# Mutating a helical minibinder against trafficking protein particle complex subunit 6B

The target, fungal trafficking protein particle complex subunit 6B: MNFAKQIAMAETAQQRFVCDSAMDFLLMETVSLMQEGFDSIEEERDAAYLRMEQLGHRVGMGLAERATRDRPRFADNLEIVKFICKDFWLPLFNKQIDNLKTNHRGVYVLTDSSFKWFSRMSADVAAETPQLALVHSAFPCGLIRGALSSLGVSSSVVAEVAAVPQCTFQIKFR

The 65-residue starting binder: MRLTPRERIERYRRLRASAREVLDAAESDEGASPEQKWFPLAFFEQLVSPTSLEELVDIAEEAER

The predicted pose of the binder on its target:
């Protein structure tokens, strides 16, 4: 029985998309691997964050390219952000962003009140190691930055985790 | 305990293999939309890309020092 099948069998009674949990588990294993090989906890966190954000950036570029290949250009940055909140988010997380706020000057704040990868993390790990939750937020920050890069927009993206499982992403267009 | 360099490389190889299995399962999933299959594909592509390999080789080379 392969890895994906083992995960899918565990989820069968809940009528879930077969690969959904397997991808979540893959991401957790990837974070764990990215933290290895350093002498200090601070270096581990910094390196893991960077590696996960860069991986997310590359994956996000590929996802956005596929999702927008056959559609017209977006009229403005707000429409690009709305694409992130809905069409980009839905296949990844099986939901949309719950709240979008903007200052209309290049800053957008996206809130996912039940972020999937926090909800599937051990609550003990998230509560006991806030730095680990931050590293796990690096990948979705990278996904968003990569998607924006694919659409021709430079940005910075940071996450805030005030209360698990809520995750808030701040996007600054450059 | 920290993993040895060879254990880290082996974990990376297993991760790539698991990502391929997830991709194959997603491609066979009749209930999955094309959009839902893009994530496993894009993720797997980055695990086999030269850039990702160089990052993980740095982990192994650091341990050999």
């Amino acid at each position: 029985m392969n890895f994906a099948k083992q995960i899918a069998m565990a989820e069968t009674a809940q009528q879930r998309f077969v690969c959904d949990s397997a991808m979540d588990f893959l991401l957790m294993e990837t974070v764990s691997l990215m933290q290895e090989g350093f002498d200090s906890i601070e270096e581990e966190r910094d390196a893991a964050y960077l590696r996960m954000e860069q991986l997310g950036h590359r994956v996000g570029m590929g996802l956005a390219e596929r999702a927008t290949r056959d559609r017209p250009r977006f009229a403005d940055n707000l429409e690009i952000v709305k694409f992130i909140c809905k069409d980009f988010w839905l296949p990844l997380f099986n939901k949309q962003i719950d709240n979008l706020k903007t200052n209309h000057r290049g800053v957008y704040v996206l809130t996912d009140s039940s972020f999937k990868w926090f909800s599937r993390m051990s609550a003990d790990v998230a509560a006991e190691t806030p730095q680990l939750a931050l590293v796990h937020s690096a990948f979705p920050c990278g996904l968003i930055r990569g998607a924006l890069s694919s659409l021709g927009v430079s940005s910075s993206v940071v996450a805030e985790v005030a209360a698990v499982p809520q995750c808030t992403f701040q996007i600054k267009f450059r | 305990m920290r993993l040895t360099p060879r254990e880290r490389i082996e974990r990376y190889r297993r991760l790539r293999a698991s990502a391929r299995e997830v991709l194959d399962a997603a491609e066979s999933d009749e209930g999955a939309s094309p959009e839902q299959k893009w994530f496993p594909l894009a993720f797997f592509e980055q695990l086999v890309s030269p850039t990702s390999l160089e990052e993980l080789v740095d982990i192994a080379e650091e341990a050999e020092r």

The site was a largely helical, hydrophobic surface including target Met23, Leu26, Leu27, Val59, Leu63 and Phe139, bordered by Glu36, Arg58 and Arg66. The binder laid two helices across it. All structures were computed, as was every verdict on whether binding rose, fell or held. Each variant was made from, and compared with, the incumbent, the best design up to that point.

## 1. A26V/E45Y

Binder Ala26, in helix 1, rested on target Cys19, and Glu45, in helix 2, formed a salt bridge with target Arg66. The variant was far less likely to bind, by the model, and had no reliable pose. Crowding by valine or loss of the charge pair could have been responsible.

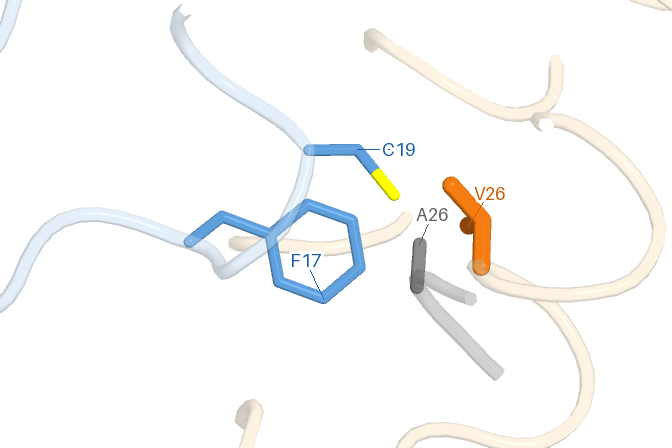
A26V near target Phe17 and Cys19, with the old side chain gray, the new one orange and target residues blue. Dashes in these pictures mark polar contacts in a single prediction; the discussion ignores those that don't recur across predictions.

## 2. R11T/L15E

In helix 1, Arg11 hydrogen-bonded to target Ser32 and touched Leu33, while Leu15 lay against target Leu26, Glu29 and Thr30. A much weaker binder was expected, and no convincing complex emerged. Threonine probably lacked arginine's reach, and the new glutamate may have been repelled by target Glu29.

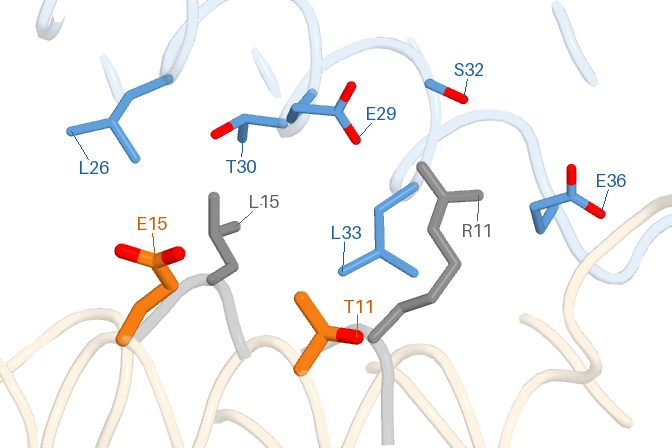
R11T/L15E overlaid on the earlier pose, with target Leu26, Glu29, Ser32 and Leu33.

## 3. D29Q/F39W

Asp29, in the binder's connecting loop, touched target Phe17. Phe39, in helix 2, sat among target Met23, Leu27, Val59, Leu63, Leu92, Trp117 and Phe139. The model rated this variant less likely to bind. Trp39 kept the pocket contacts except Leu63, Gln29 only grazed target Gln14 and Cys19, and binder Ala26 left Cys19. The larger ring may have fitted less well, though the loop changed too.

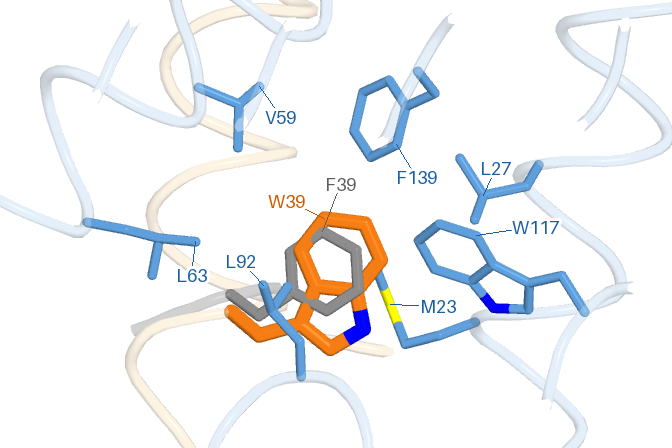
F39W among target Met23, Val59, Leu63, Trp117 and Phe139.

## 4. E21D/A32G

Binder Glu21 had no persistent partner, and loop residue Ala32 leaned on target Phe17. Predicted binding was essentially unchanged, so the incumbent stayed. Asp21 remained free and Gly32 merely brushed target Gln15 and Phe17. Perhaps in compensation, binder Ala26 reached Phe17 and Asp29 hydrogen-bonded to the backbone of target Val18.

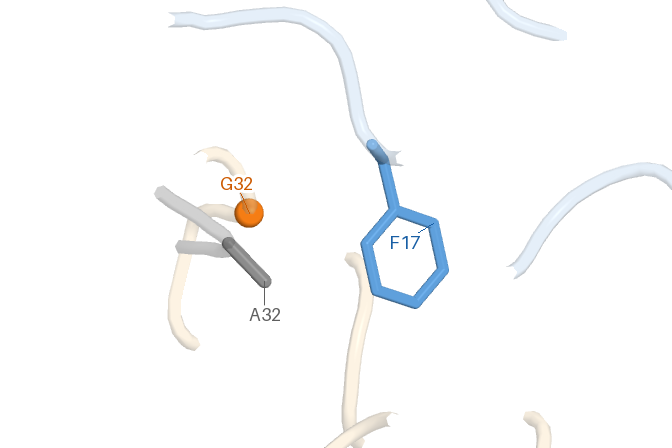
A32G beside target Phe17.

## 5. R11G/W38H

Binder Arg11 contacted target Ser32 and Leu33, and Trp38, in helix 2, covered target Arg66 and Ala67. Binding became far less likely, by the model, which could not place the binder with confidence. Glycine tends to destabilize helices, and histidine offers less packing surface than tryptophan; either could have mattered.

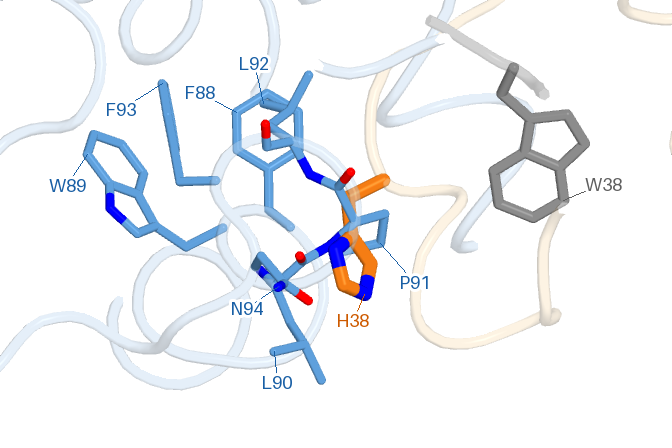
W38H overlaid on the earlier pose, near target Pro91, Leu92 and Asn94.

## 6. Y12F/V22W

On helix 1, Tyr12 touched target Leu33, and Val22 nestled against target Ala22, Met23 and Leu26. This pair was expected to make a much weaker binder, with no dependable pose. Tryptophan in valine's space seemed a likelier cause than the missing hydroxyl, but neither was tested alone.

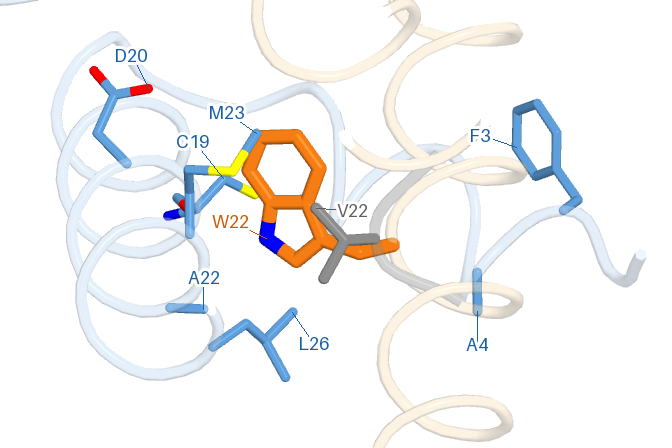
V22W near target Ala22, Met23 and Leu26.

## 7. E21M/F39D

Binder Glu21 made no steady contact, whereas Phe39 filled the pocket around target Leu63 and Phe139. The predicted chance of binding fell steeply, and the pose became uncertain. Aspartate was the natural suspect, since burying a carboxylate among nonpolar side chains is costly.

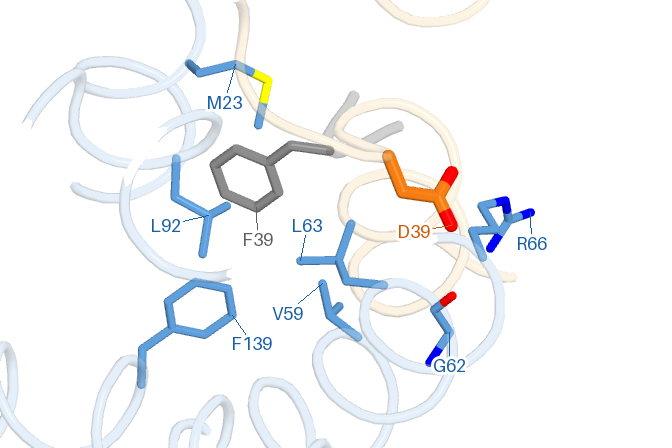
F39D overlaid on the earlier pose, with target Met23, Val59, Leu63 and Phe139.

## 8. S49E/P50T

Neither Ser49 nor Pro50, in binder helix 2, touched the target consistently. The variant was far more likely to bind, by the model, and became the incumbent. Glu49 found no partner, and Thr50 lightly touched target Met34, Leu55 and Arg58. Binder Glu54 gained a salt bridge to target Arg51, while binder Gln46, Glu55 and Leu56 lost contacts with target Leu55, Arg58 and Met34, respectively. Proline cannot donate a backbone hydrogen bond, so removing it may have let the helix settle differently, although Glu49 could also have contributed.

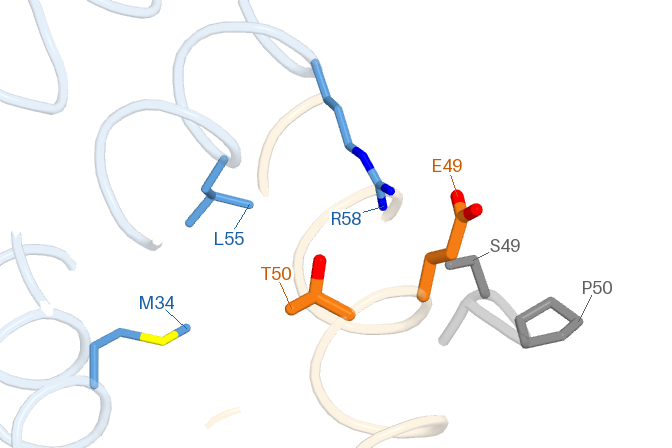
S49E/P50T, with the old binder overlaid on the variant's pose, near target Met34, Leu55 and Arg58.

## 9. E35D/Q36M

Glu35 and Gln36, early in binder helix 2, both touched target Pro91 in the new incumbent. Replacing them gave a much weaker expected binder that lacked a trustworthy pose. The old contacts did little to explain so large an effect.

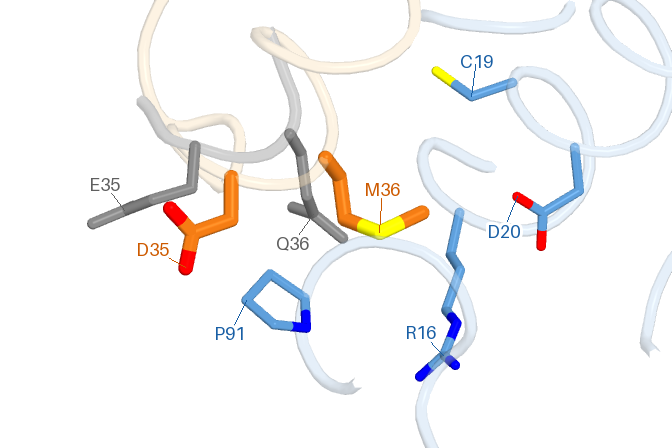
E35D/Q36M near target Arg16, Cys19, Asp20 and Pro91.

## 10. E35I/L47F

Binder Glu35 rested on target Pro91, and Leu47, further along helix 2, skimmed target Thr30 and Leu55. The model found binding far less likely and settled on no clear arrangement. Branched isoleucine may have suited the helix start poorly, or phenylalanine may have lacked room.

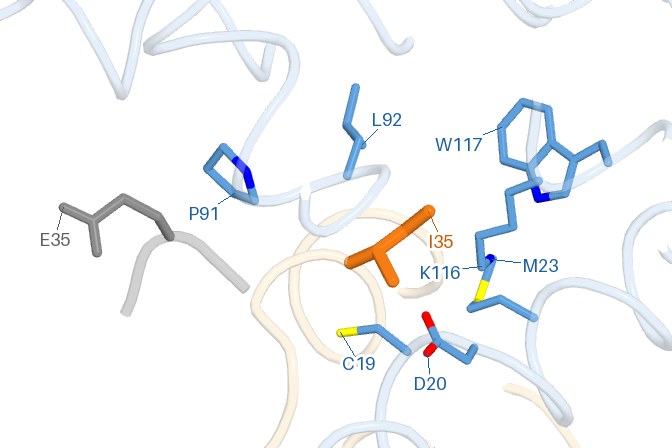
E35I overlaid on the earlier pose, near target Pro91, Leu92 and Trp117.

## 11. Y12H/A25F

In helix 1, Tyr12 lay on target Leu33, while Ala25 had no regular partner. The result was expected to be a far weaker binder. Yet His12 still touched Leu33, and Phe25 added packing against target Ala8 and Cys19. These contacts did not explain the decline, a reminder that extra contact need not help.

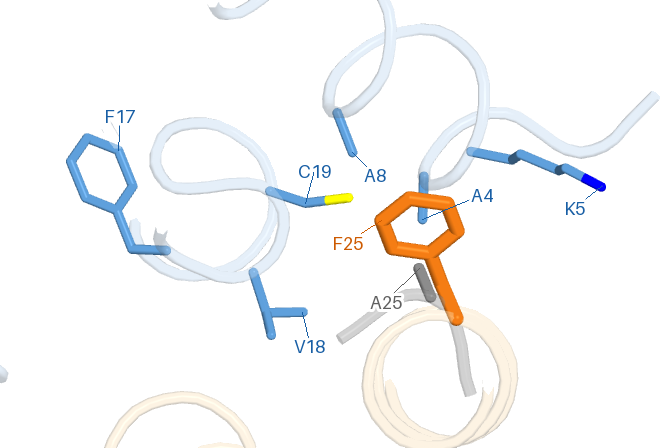
A25F near target Ala8, Phe17 and Cys19.

## 12. R11A/A26D

Binder Arg11 leaned on target Leu33, and Ala26 had no steady contact in this incumbent. By the model, the variant was much less likely to bind, and its placement was unresolved. Alanine, like threonine and glycine earlier, lacked arginine's long chain, but aspartate might also have weakened helix 1.

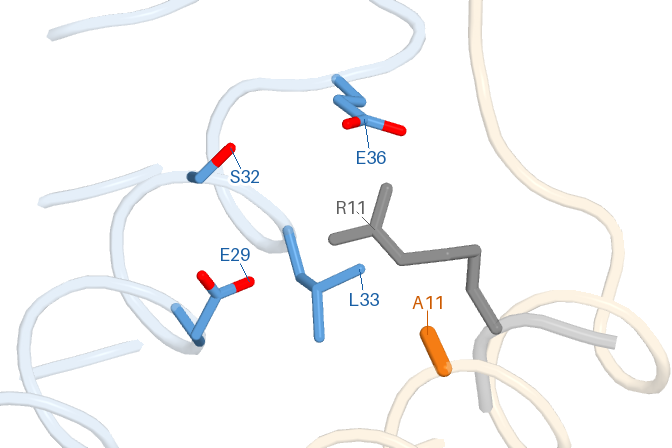
R11A near target Glu29, Ser32, Leu33 and Glu36.

## 13. F39W/F43H

Binder Phe39 occupied its pocket, and Phe43, a turn away, met target Met23, Leu26, Leu27, Thr30, Leu55 and Phe139. Expected binding weakened sharply, leaving no credible pose. Trp39 had still docked in variant 3, which cast suspicion on polar histidine, though the backgrounds differed.

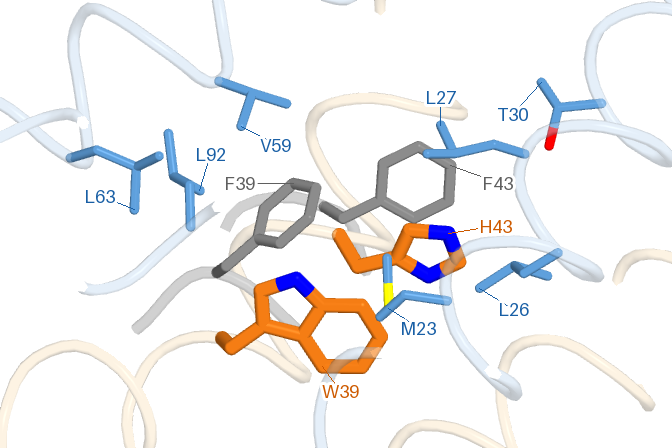
F39W/F43H overlaid on the earlier pose, with target Met23, Leu27, Val59 and Leu63.

## 14. L3N/F43N

Leu3, in the binder's N-terminal loop, touched target Glu36, and Phe43 sat in the hydrophobic center. Binding was far less likely, by the model, with no well-defined complex. A small amide probably could not replace the buried ring, although Asn3 may have added to the loss.

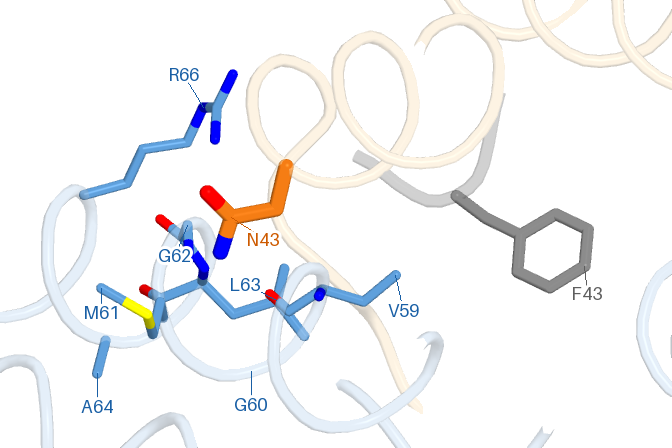
F43N overlaid on the earlier pose, near target Val59, Leu63 and Arg66.

## 15. E35F/L47K

Binder Glu35 contacted target Pro91, while Leu47 grazed target Thr30 and Leu55. The prediction was for a much weaker binder without a secure pose. Lysine may have put charge too near nonpolar surface. Alternatively, glutamate may have stabilized the helix start better than any replacement tried.

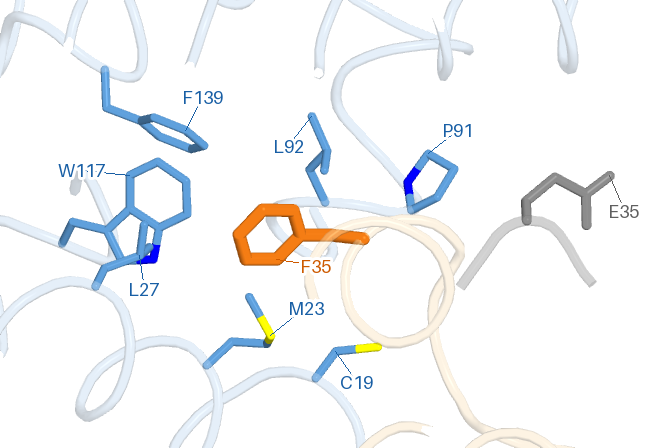
E35F overlaid on the earlier pose, near target Pro91, Leu92 and Trp117.

## 16. M1P/E54L

Binder Met1 brushed target Glu36, and Glu54, in helix 2, paired with target Arg51. This variant was expected to be a stronger binder and took over as incumbent. Pro1 made no lasting contact, but Leu54 packed against target Met34 and Arg51. Binder Arg2 switched its salt bridge from target Asp39 to Glu44, and target Glu36 gained a hydrogen bond from the backbone of binder Leu3 and packing from Arg8. Nonpolar packing may have outweighed the lost charge pair, or the rearranged N-terminus may have supplied the gain.

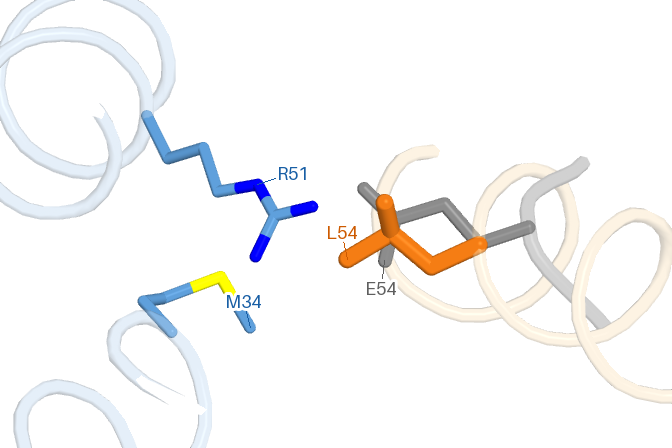
E54L beside target Met34 and Arg51.

## 17. S18L/Q46G

Ser18, in helix 1, just reached target Leu26. Gln46, in helix 2, hydrogen-bonded to target Arg58 and packed against it and Val59. The variant was about as likely to bind, by the model, and was not kept. Leu18 packed on target Phe25 and Leu26, while Gly46 retained only glancing contacts. Binder Leu15 also gained target Leu26 and Leu33, and Leu41 reached target Arg66, so new packing may have offset the lost hydrogen bond.

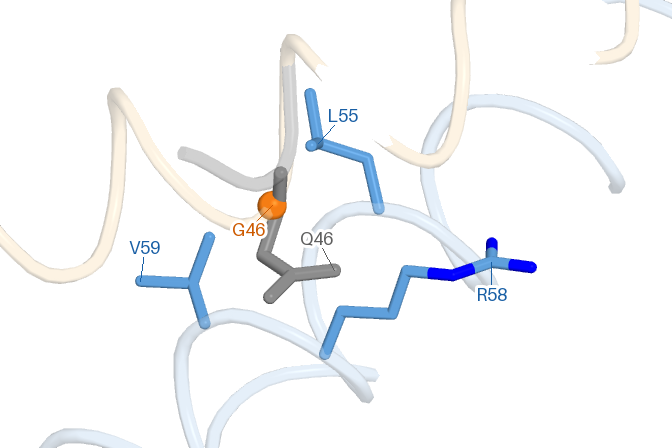
Q46G near target Leu55, Arg58 and Val59.

## 18. D29N/P40A

Binder Asp29 touched target Phe17, and Pro40, in helix 2, rested on target Met23. Expected binding held roughly level, and the incumbent remained. Asn29 moved to target Gln15, Ala40 scarcely reached Met23, and binder Leu15 gained target Leu33. Binder Ala26, Ala32 and Gln36 all left Phe17, suggesting that this edge contributed little.

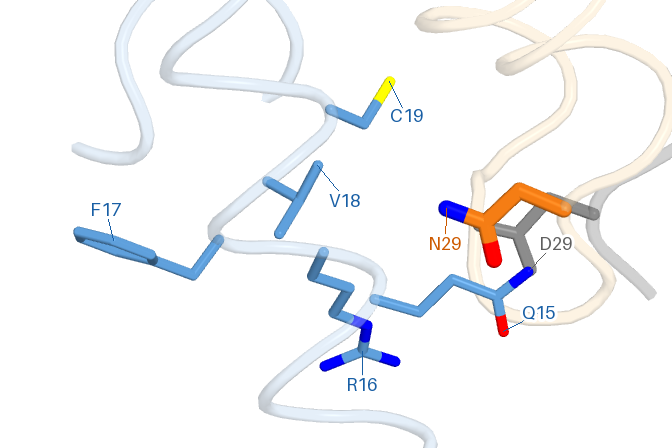
D29N near target Gln15, Phe17 and Cys19.

## 19. F43M/L54T

Binder Phe43 contacted target Met23, Leu27, Thr30 and Phe139, and Leu54 covered target Met34 and Arg51. The model made this variant far less likely to bind. Met43 kept Met23 and Phe139 and reached target Leu55, but lost Leu27 and Thr30. Thr54 had no steady partner, and binder Val22 left target Leu26. Thinner hydrophobic packing probably outweighed gains elsewhere, including a hydrogen bond from binder Arg11 to target Ser32.

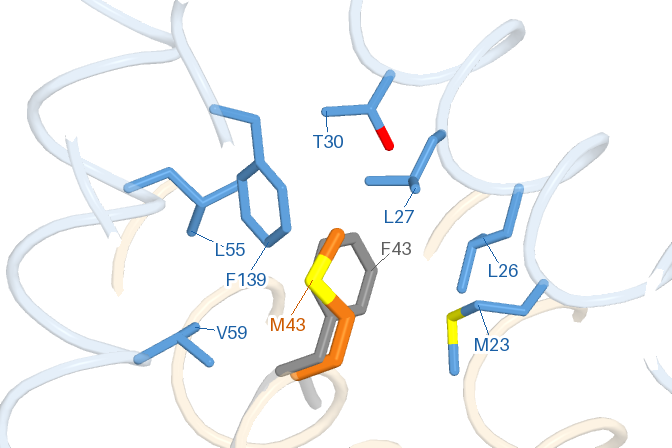
F43M among target Met23, Leu27, Thr30, Leu55 and Phe139.

## The final design and what the target wants

The best design was variant 16, carrying M1P/S49E/P50T/E54L: PRLTPRERIERYRRLRASAREVLDAAESDEGASPEQKWFPLAFFEQLVETTSLLELVDIAEEAER

It was expected to be a far stronger binder than the start, and its interface was predicted with confidence.

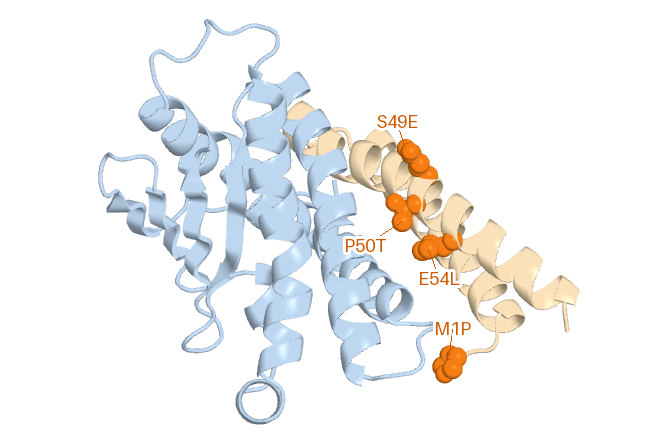
The final complex, with the target pale blue, the binder pale orange and side chains differing from the start as orange spheres.

Mutations always came in pairs, so preferences at single positions remained inferences. The predictions favored phenylalanine at binder positions 39 and 43, filling the surface around target Met23, Leu27, Val59, Leu63 and Phe139, with Trp38 over target Arg66 and Ala67. On helix 1 they favored compact Val22 against target Leu26, nonpolar Leu15 by Thr30, and long Arg11 and aromatic Tyr12 on Leu33.

Further along helix 2, they favored Glu49 with Thr50, which hydrogen-bonded to target Arg58 in the final model, and leucine at 54 against target Met34 and Arg51. At the binder's N-terminus, Arg2 complemented target Glu36 and Glu44. Loop contacts with target Phe17 appeared more negotiable.

The predictions argued against polar or charged residues in the hydrophobic center, extra bulk at binder positions 22 and 39, shortening Arg11, and restoring Pro50. They also favored keeping binder Glu35, Ala26 and Leu47, since every variant that replaced one was expected to bind much more weakly.